The starting design was a 71-residue minibinder with two helices joined by a loop. Its target was the acyl carrier protein of Pontibacter, against which it had no well-defined resting position. All the complexes described here were modelled, and all binding outcomes were computed from them rather than measured.

Target sequence: MATLVYNTRTIRDEVVKIVCSVKRIKPGQLRRAKDFTELNFDILDLVDIILKVEKFFGVVIPDEVPVYSVDDFVKFIYSQTAKRAV

Starting design: SWNLSIAELDDLLRRAREKVAAQRQILADRRAGRGPGGRPATAADVKDAEDDLEIYHRAIEVFQRMRAKLQ

Co-folded model of the target and the binder:
């Protein structure tokens, strides 16, 4: 049985790509921001990002999980993919 | 969950429908053989455009469900 494991660096790189493609910002801008509210993201931007992340990683992000930063996405995705690897 | 008014949800729905219209044009381009960056489109390019269109349709469904809960 093949085990698929994403490390936090590869998860982060992909999340950053998705966020930057949706909002048309550079990775440096995203890296300097504390969270998405500093980047004038609105709710449509966030839903767009959530759905694209879910598609790429094959995960479901429940409504109660806060995803207001790249770190929020990385933490959640890692928790889900590490669970599957076991 | 978010605390959105009916007016905010209607604006989000309008904007999401604008994204659907734009994505339909992209899909039409891919089906016509026009790939990203001017290269010929592949079957994967068509699939990706179809998937992206479905994502925006799902976003509309999310906002419609939120709106329905407020009535």
């Amino acid at each position: 049985m093949a085990t698929l494991v994403y490390n936090t660096r590869t998860i982060r790189d992909e999340v950053v790509k998705i966020v930057c493609s949706v909002k048309r910002i550079k990775p440096g801008q995203l890296r300097r921001a504390k969270d998405f509210t500093e980047l004038n993201f609105d709710i449509l931007d966030l839903v767009d990002i959530i759905l694209k992340v879910e598609k790429f990683f094959g995960v479901v992000i429940p409504d109660e999980v806060p995803v207001y930063s790249v770190d929020d996405f990385v933490k959640f995705i890692y928790s889900q993919t590490a669970k599957r690897a076991v | 969950s978010w605390n959105l008014s009916i007016a905010e949800l209607d604006d989000l729905l309008r904007r999401a429908r604008e994204k659907v219209a734009a994505q339909r044009q992209i899909l039409a381009d891919r089906r016509a053989g026009r790939g990203p960056g001017g290269r010929p489109a592949t079957a994967a390019d068509v699939k990706d455009a179809e998937d992206d269109l479905e994502i925006y349709h799902r976003a509309i469904e999310v906002f419609q469900r939120m709106r329905a809960k407020l009535q």

Each mutant was made from the best design so far, called the parent, and compared with it.

## Mutant 1: L12R

With L12R, the binder was predicted to hold the target more loosely. A hydrophobic side chain in the first helix became long and positively charged. Neither design could be placed reliably on the target, so no contact explained the loss.

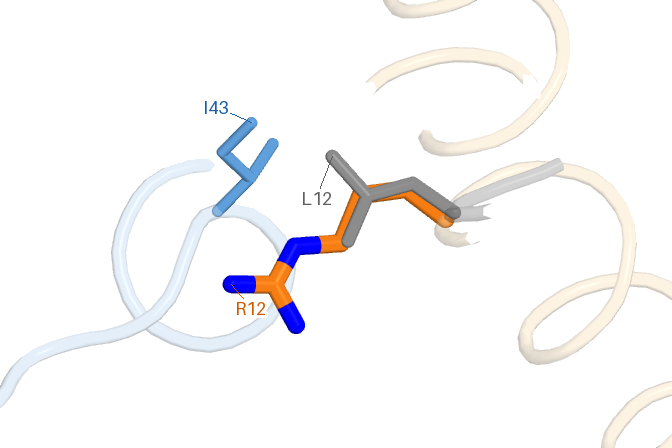
L12R near target I43, with the old binder laid onto the new pose; the old side chain is gray, the new one orange and the target's residues blue. Dashes in these pictures mark polar contacts in a single prediction; only those that persist from model to model count as bonds in the text.

## Mutant 2: D51R+F63Y

On evaluation, D51R+F63Y was expected to bind more weakly than the parent. Both substitutions lay in the second helix, one reversing a charge and the other adding a hydroxyl to an aromatic ring. The pose remained uncertain, and their effects could not be separated.

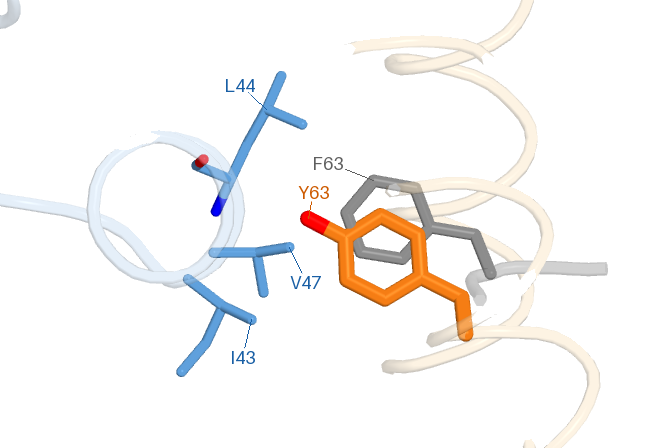
F63Y beside target I43, L44 and V47.

## Mutant 3: L12F+Y56L

On this prediction, L12F+Y56L weakened binding. The first helix gained an aromatic ring and the second lost one, without producing a dependable interface.

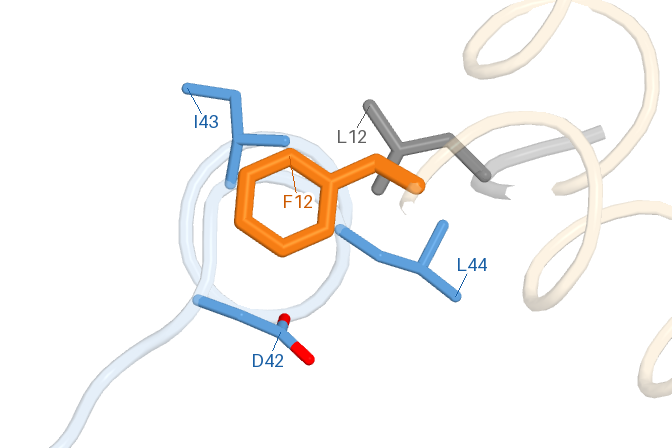
L12F with target D42, I43 and L44.

## Mutant 4: F63M

F63M read as a loss for predicted binding. A flexible thioether replaced a rigid ring in the second helix. Hydrophobicity alone was perhaps insufficient here, although there were no trustworthy contacts to confirm this.

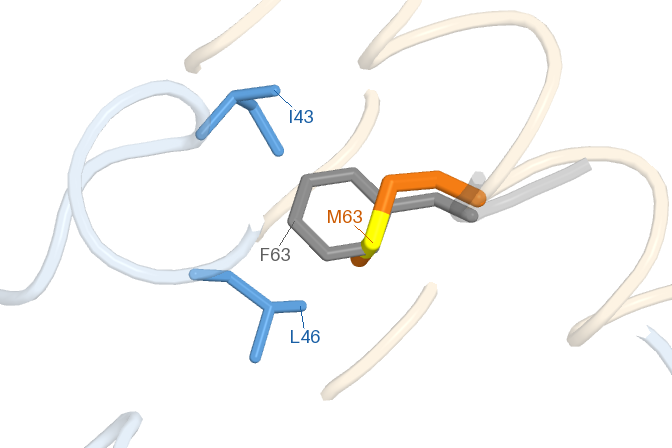
F63M near target I43 and L46, with the old binder overlaid on the new pose.

## Mutant 5: L4D+A16I

Set against the parent, L4D+A16I ranked lower for computed binding. It put an acid in the N-terminal loop and a bulkier, branched side chain in the first helix. The binder's placement stayed unresolved, as did the cause.

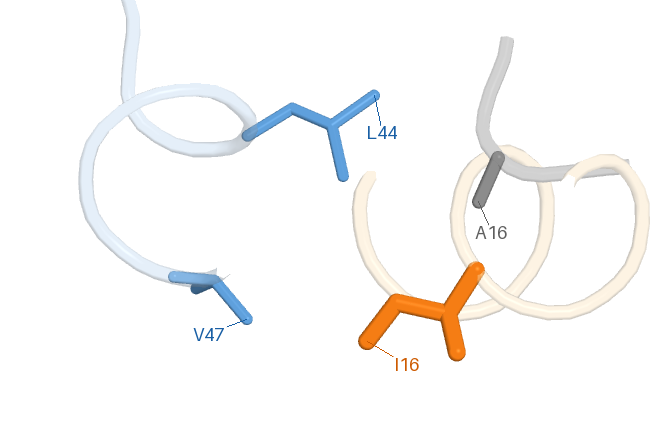
A16I with target L44 and V47.

## Mutant 6: R15K+R58W

For R15K+R58W, the prediction was a looser hold on the target. Lysine preserved a positive charge in the first helix, while tryptophan removed one from the second. Again, no clear binding mode emerged.

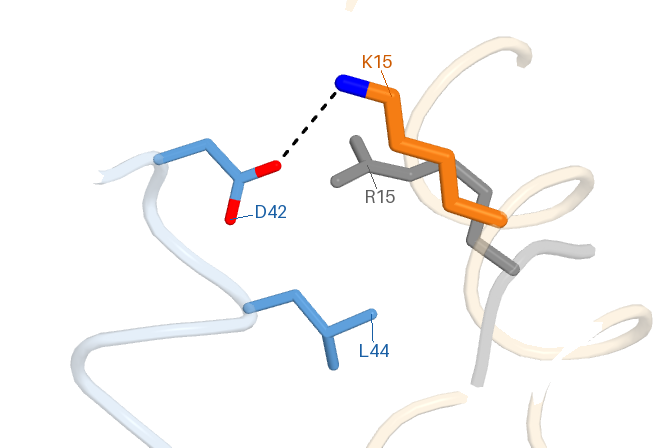
R15K beside target D42 and L44.

## Mutant 7: S1M+I55Y

When modelled, S1M+I55Y bound more weakly than the parent. Side chains grew at the N-terminus and in the second helix, but neither could be assigned a partner on the target.

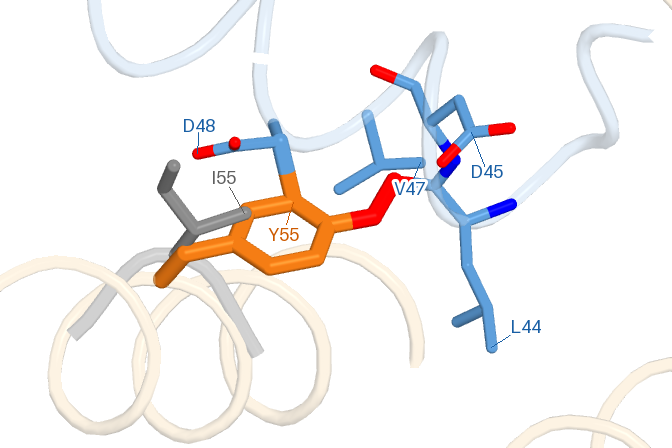
I55Y near target L44, D45, V47 and D48, with the old binder overlaid on the new pose.

## Mutant 8: K19L+F63V

According to the prediction, K19L+F63V made binding weaker. The first helix lost a charge, and a ring in the second gave way to a small branched group. There was no settled pose to interpret, and the starting design remained the parent.

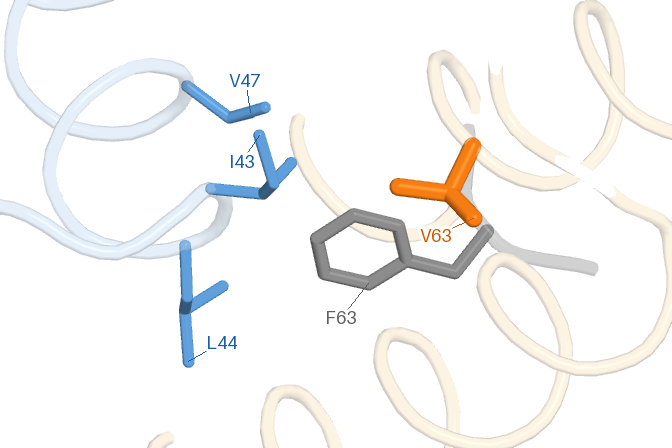
F63V with target I43, L44 and V47.

## Mutant 9: G35S+I60V

G35S+I60V amounted to a large gain for predicted binding. The binder now took up a defined position, yet neither its S35, in the connecting loop, nor its V60, in the second helix, touched the target consistently.

Direct contacts therefore did not explain the gain. Serine restricts the backbone more than glycine, and valine is smaller than isoleucine, so either might have adjusted the binder's own fold. Both substitutions were carried forward.

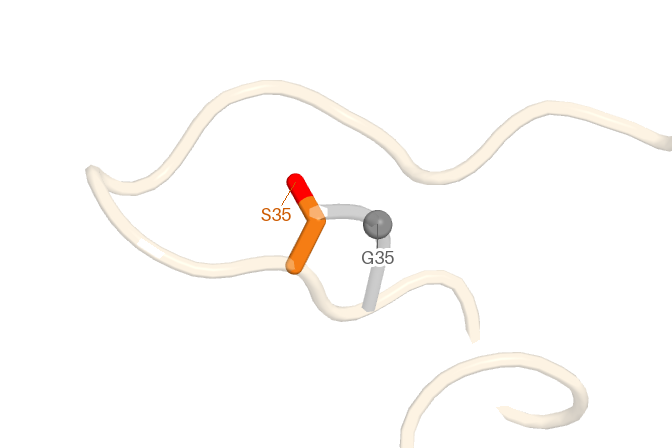
G35S, with no target residue close enough to be drawn.

## Mutant 10: K19V+F63M

Compared with the new parent, K19V+F63M ranked far lower for predicted binding. In the parent, K19 of the first helix had rested against target L44, while F63 of the second covered target I43, L44 and V47. The mutant lost its defined pose.

Lysine's long hydrocarbon stem and phenylalanine's broad ring plausibly suited this hydrophobic patch better than their replacements. F63M had also been unfavorable alone, but its share of this loss was unknown.

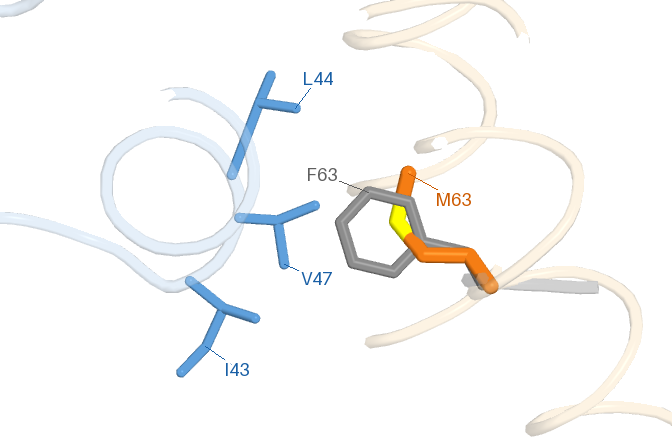
F63M near target I43, L44 and V47, with the mutant laid onto the parent's pose.

## Mutant 11: W2L+A59M

With W2L+A59M, the binder was predicted to grip the target more tightly. In its N-terminal loop, W2 had lain against target I43, L46 and V47, whereas L2 reached only I43. In its second helix, A59 had merely grazed target V47 and L51, whereas M59 settled against L44, V47 and D48. Elsewhere, binder E54 gained a salt bridge to target K55, and binder Y56 lost its hydrogen bond to target D48.

Methionine may have filled space that alanine left empty, outweighing the reduced loop contact, but neither substitution was tested alone. This mutant became the parent.

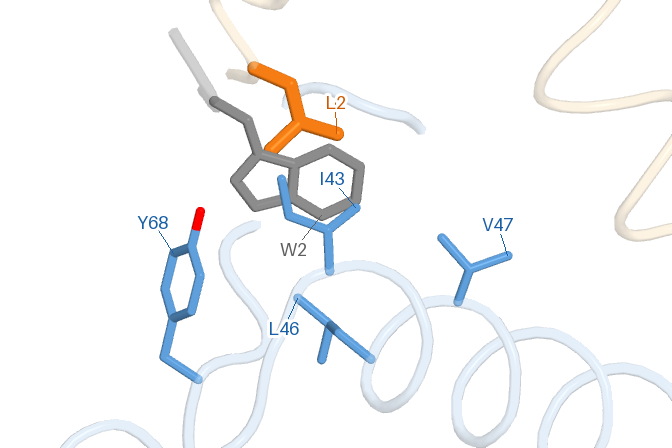
W2L with target I43, L46, V47 and Y68.

## Mutant 12: L12I

Evaluation of L12I predicted weaker binding than the parent's. Isoleucine met target I43 and L44 just as leucine had, but neighboring contacts changed: binder L4 came away from target I43, and binder K19 from target L44. The hydrogen bond from binder Y56 to target D48 returned.

Isoleucine branches closer to the backbone, which may have disturbed the seating of the first helix. The parent was kept.

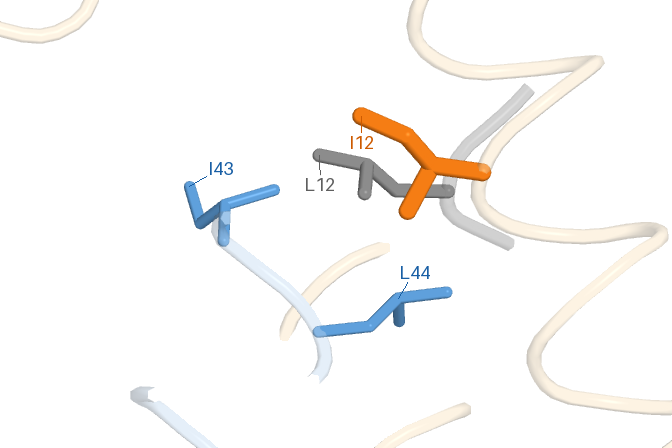
L12I beside target I43 and L44.

## Mutant 13: L12A

On this prediction, L12A strengthened binding. Leucine had pressed against target I43 and L44, while alanine only brushed them. However, binder S1 gained a hydrogen bond between its backbone and that of target D63, binder R65 formed a salt bridge with the same aspartate, and binder V62 met target V47. Binder D51 lost its packing against target K55, though a salt bridge linked them.

A small, helix-favoring residue probably let the binder settle differently, exchanging local contact for interactions elsewhere. L12A was carried forward.

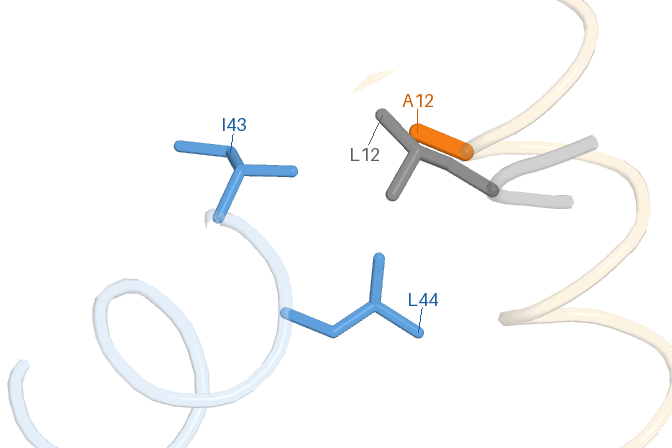
L12A beside target I43 and L44.

## Mutant 14: S1F+A12F

S1F+A12F represented a large loss for computed binding. Binder S1 had made backbone hydrogen bonds with target D63 and Y68 and nestled against E64; F1 only skimmed target I43 and Y68. Binder F12 restored close contact with target I43 and L44, and binder D51 again leaned on target K55, but the salt bridge from binder R65 to target D63 disappeared.

Bulk at either position may have displaced the binder from the target's loop, a cost that the added packing apparently did not repay.

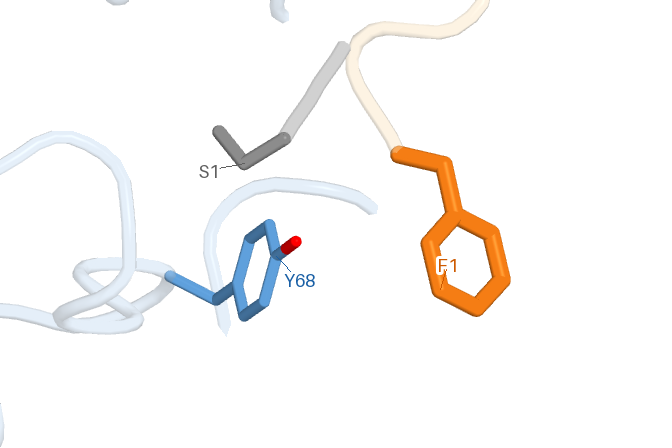
S1F near target Y68, with the old binder overlaid on the new pose.

## Mutant 15: S1E+D51E

Benchmarked against the parent, S1E+D51E ranked lower for predicted binding. Binder E51 kept the salt bridge to target K55 and added packing against it. Binder E1 retained the backbone hydrogen bond to target Y68 but lost serine's contacts with target D63 and E64.

Repulsion between E1 and those acidic residues was a plausible cause, although D51E could have contributed. Neither substitution was kept.

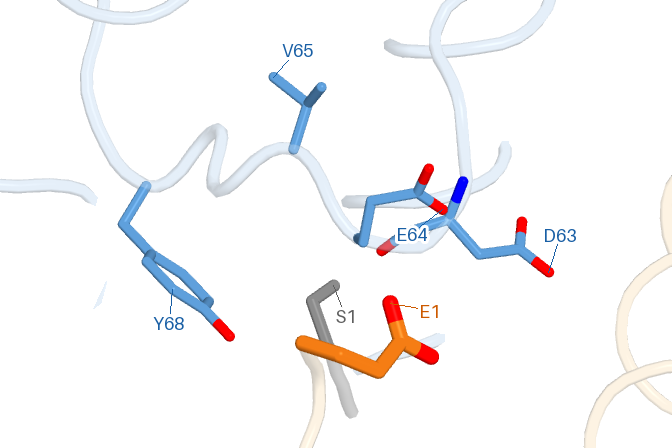
S1E with target D63, E64, V65 and Y68.

## Mutant 16: I6L

As for I6L, the binder was predicted to hold the target about as tightly as the parent. Neither side chain at this first-helix position made lasting contact with the target. Binder D51 gained packing against target K55, while binder S1 lost its hydrogen bonds to target D63 and Y68, suggesting that those bonds were not indispensable. The parent was retained.

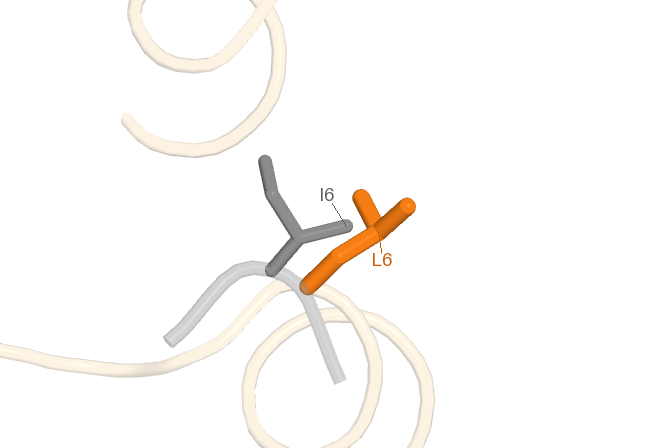
I6L, with no target residue near enough to be shown.

## The resulting design and the target's preferences

The best design was mutant 13, carrying W2L+L12A+G35S+A59M+I60V. It was predicted to bind far better than the starting design, through a confidently modelled interface.

Final design: SLNLSIAELDDALRRAREKVAAQRQILADRRAGRSPGGRPATAADVKDAEDDLEIYHRMVEVFQRMRAKLQ

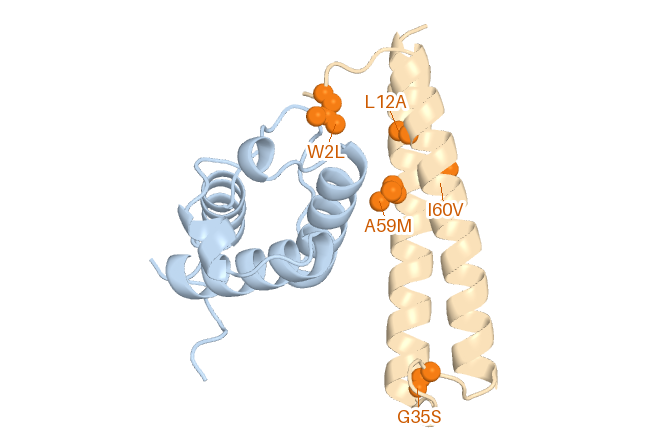
The whole final complex, with the target pale blue, the binder pale orange and the side chains that differ from the start as orange spheres.

The predictions favored a hydrophobic face laid along the target's helical patch of I43, L44, V47 and L51. The binder's second helix supplied I55, M59, V62 and F63, supported by L2 and the stems of R15, K19 and R58. A long nonpolar side chain appeared to suit position 59, and every mutant that replaced F63 fared worse.

Around this core, the models favored complementary charges. Binder R15 paired with target D42, binder R58 with target E54, and binder R65 and K69 with target D63, while the binder's acidic D51 and E54 met target K55. At the binder's N-terminus, a small neutral serine fitted against the target's acidic loop.

The predictions argued against bulk at binder position 12, where alanine did best, and less directly against an aromatic or acidic residue at position 1. They also favored keeping binder S35 and V60 together: although neither held a steady contact with the target, it was with this pair that a defined complex first appeared.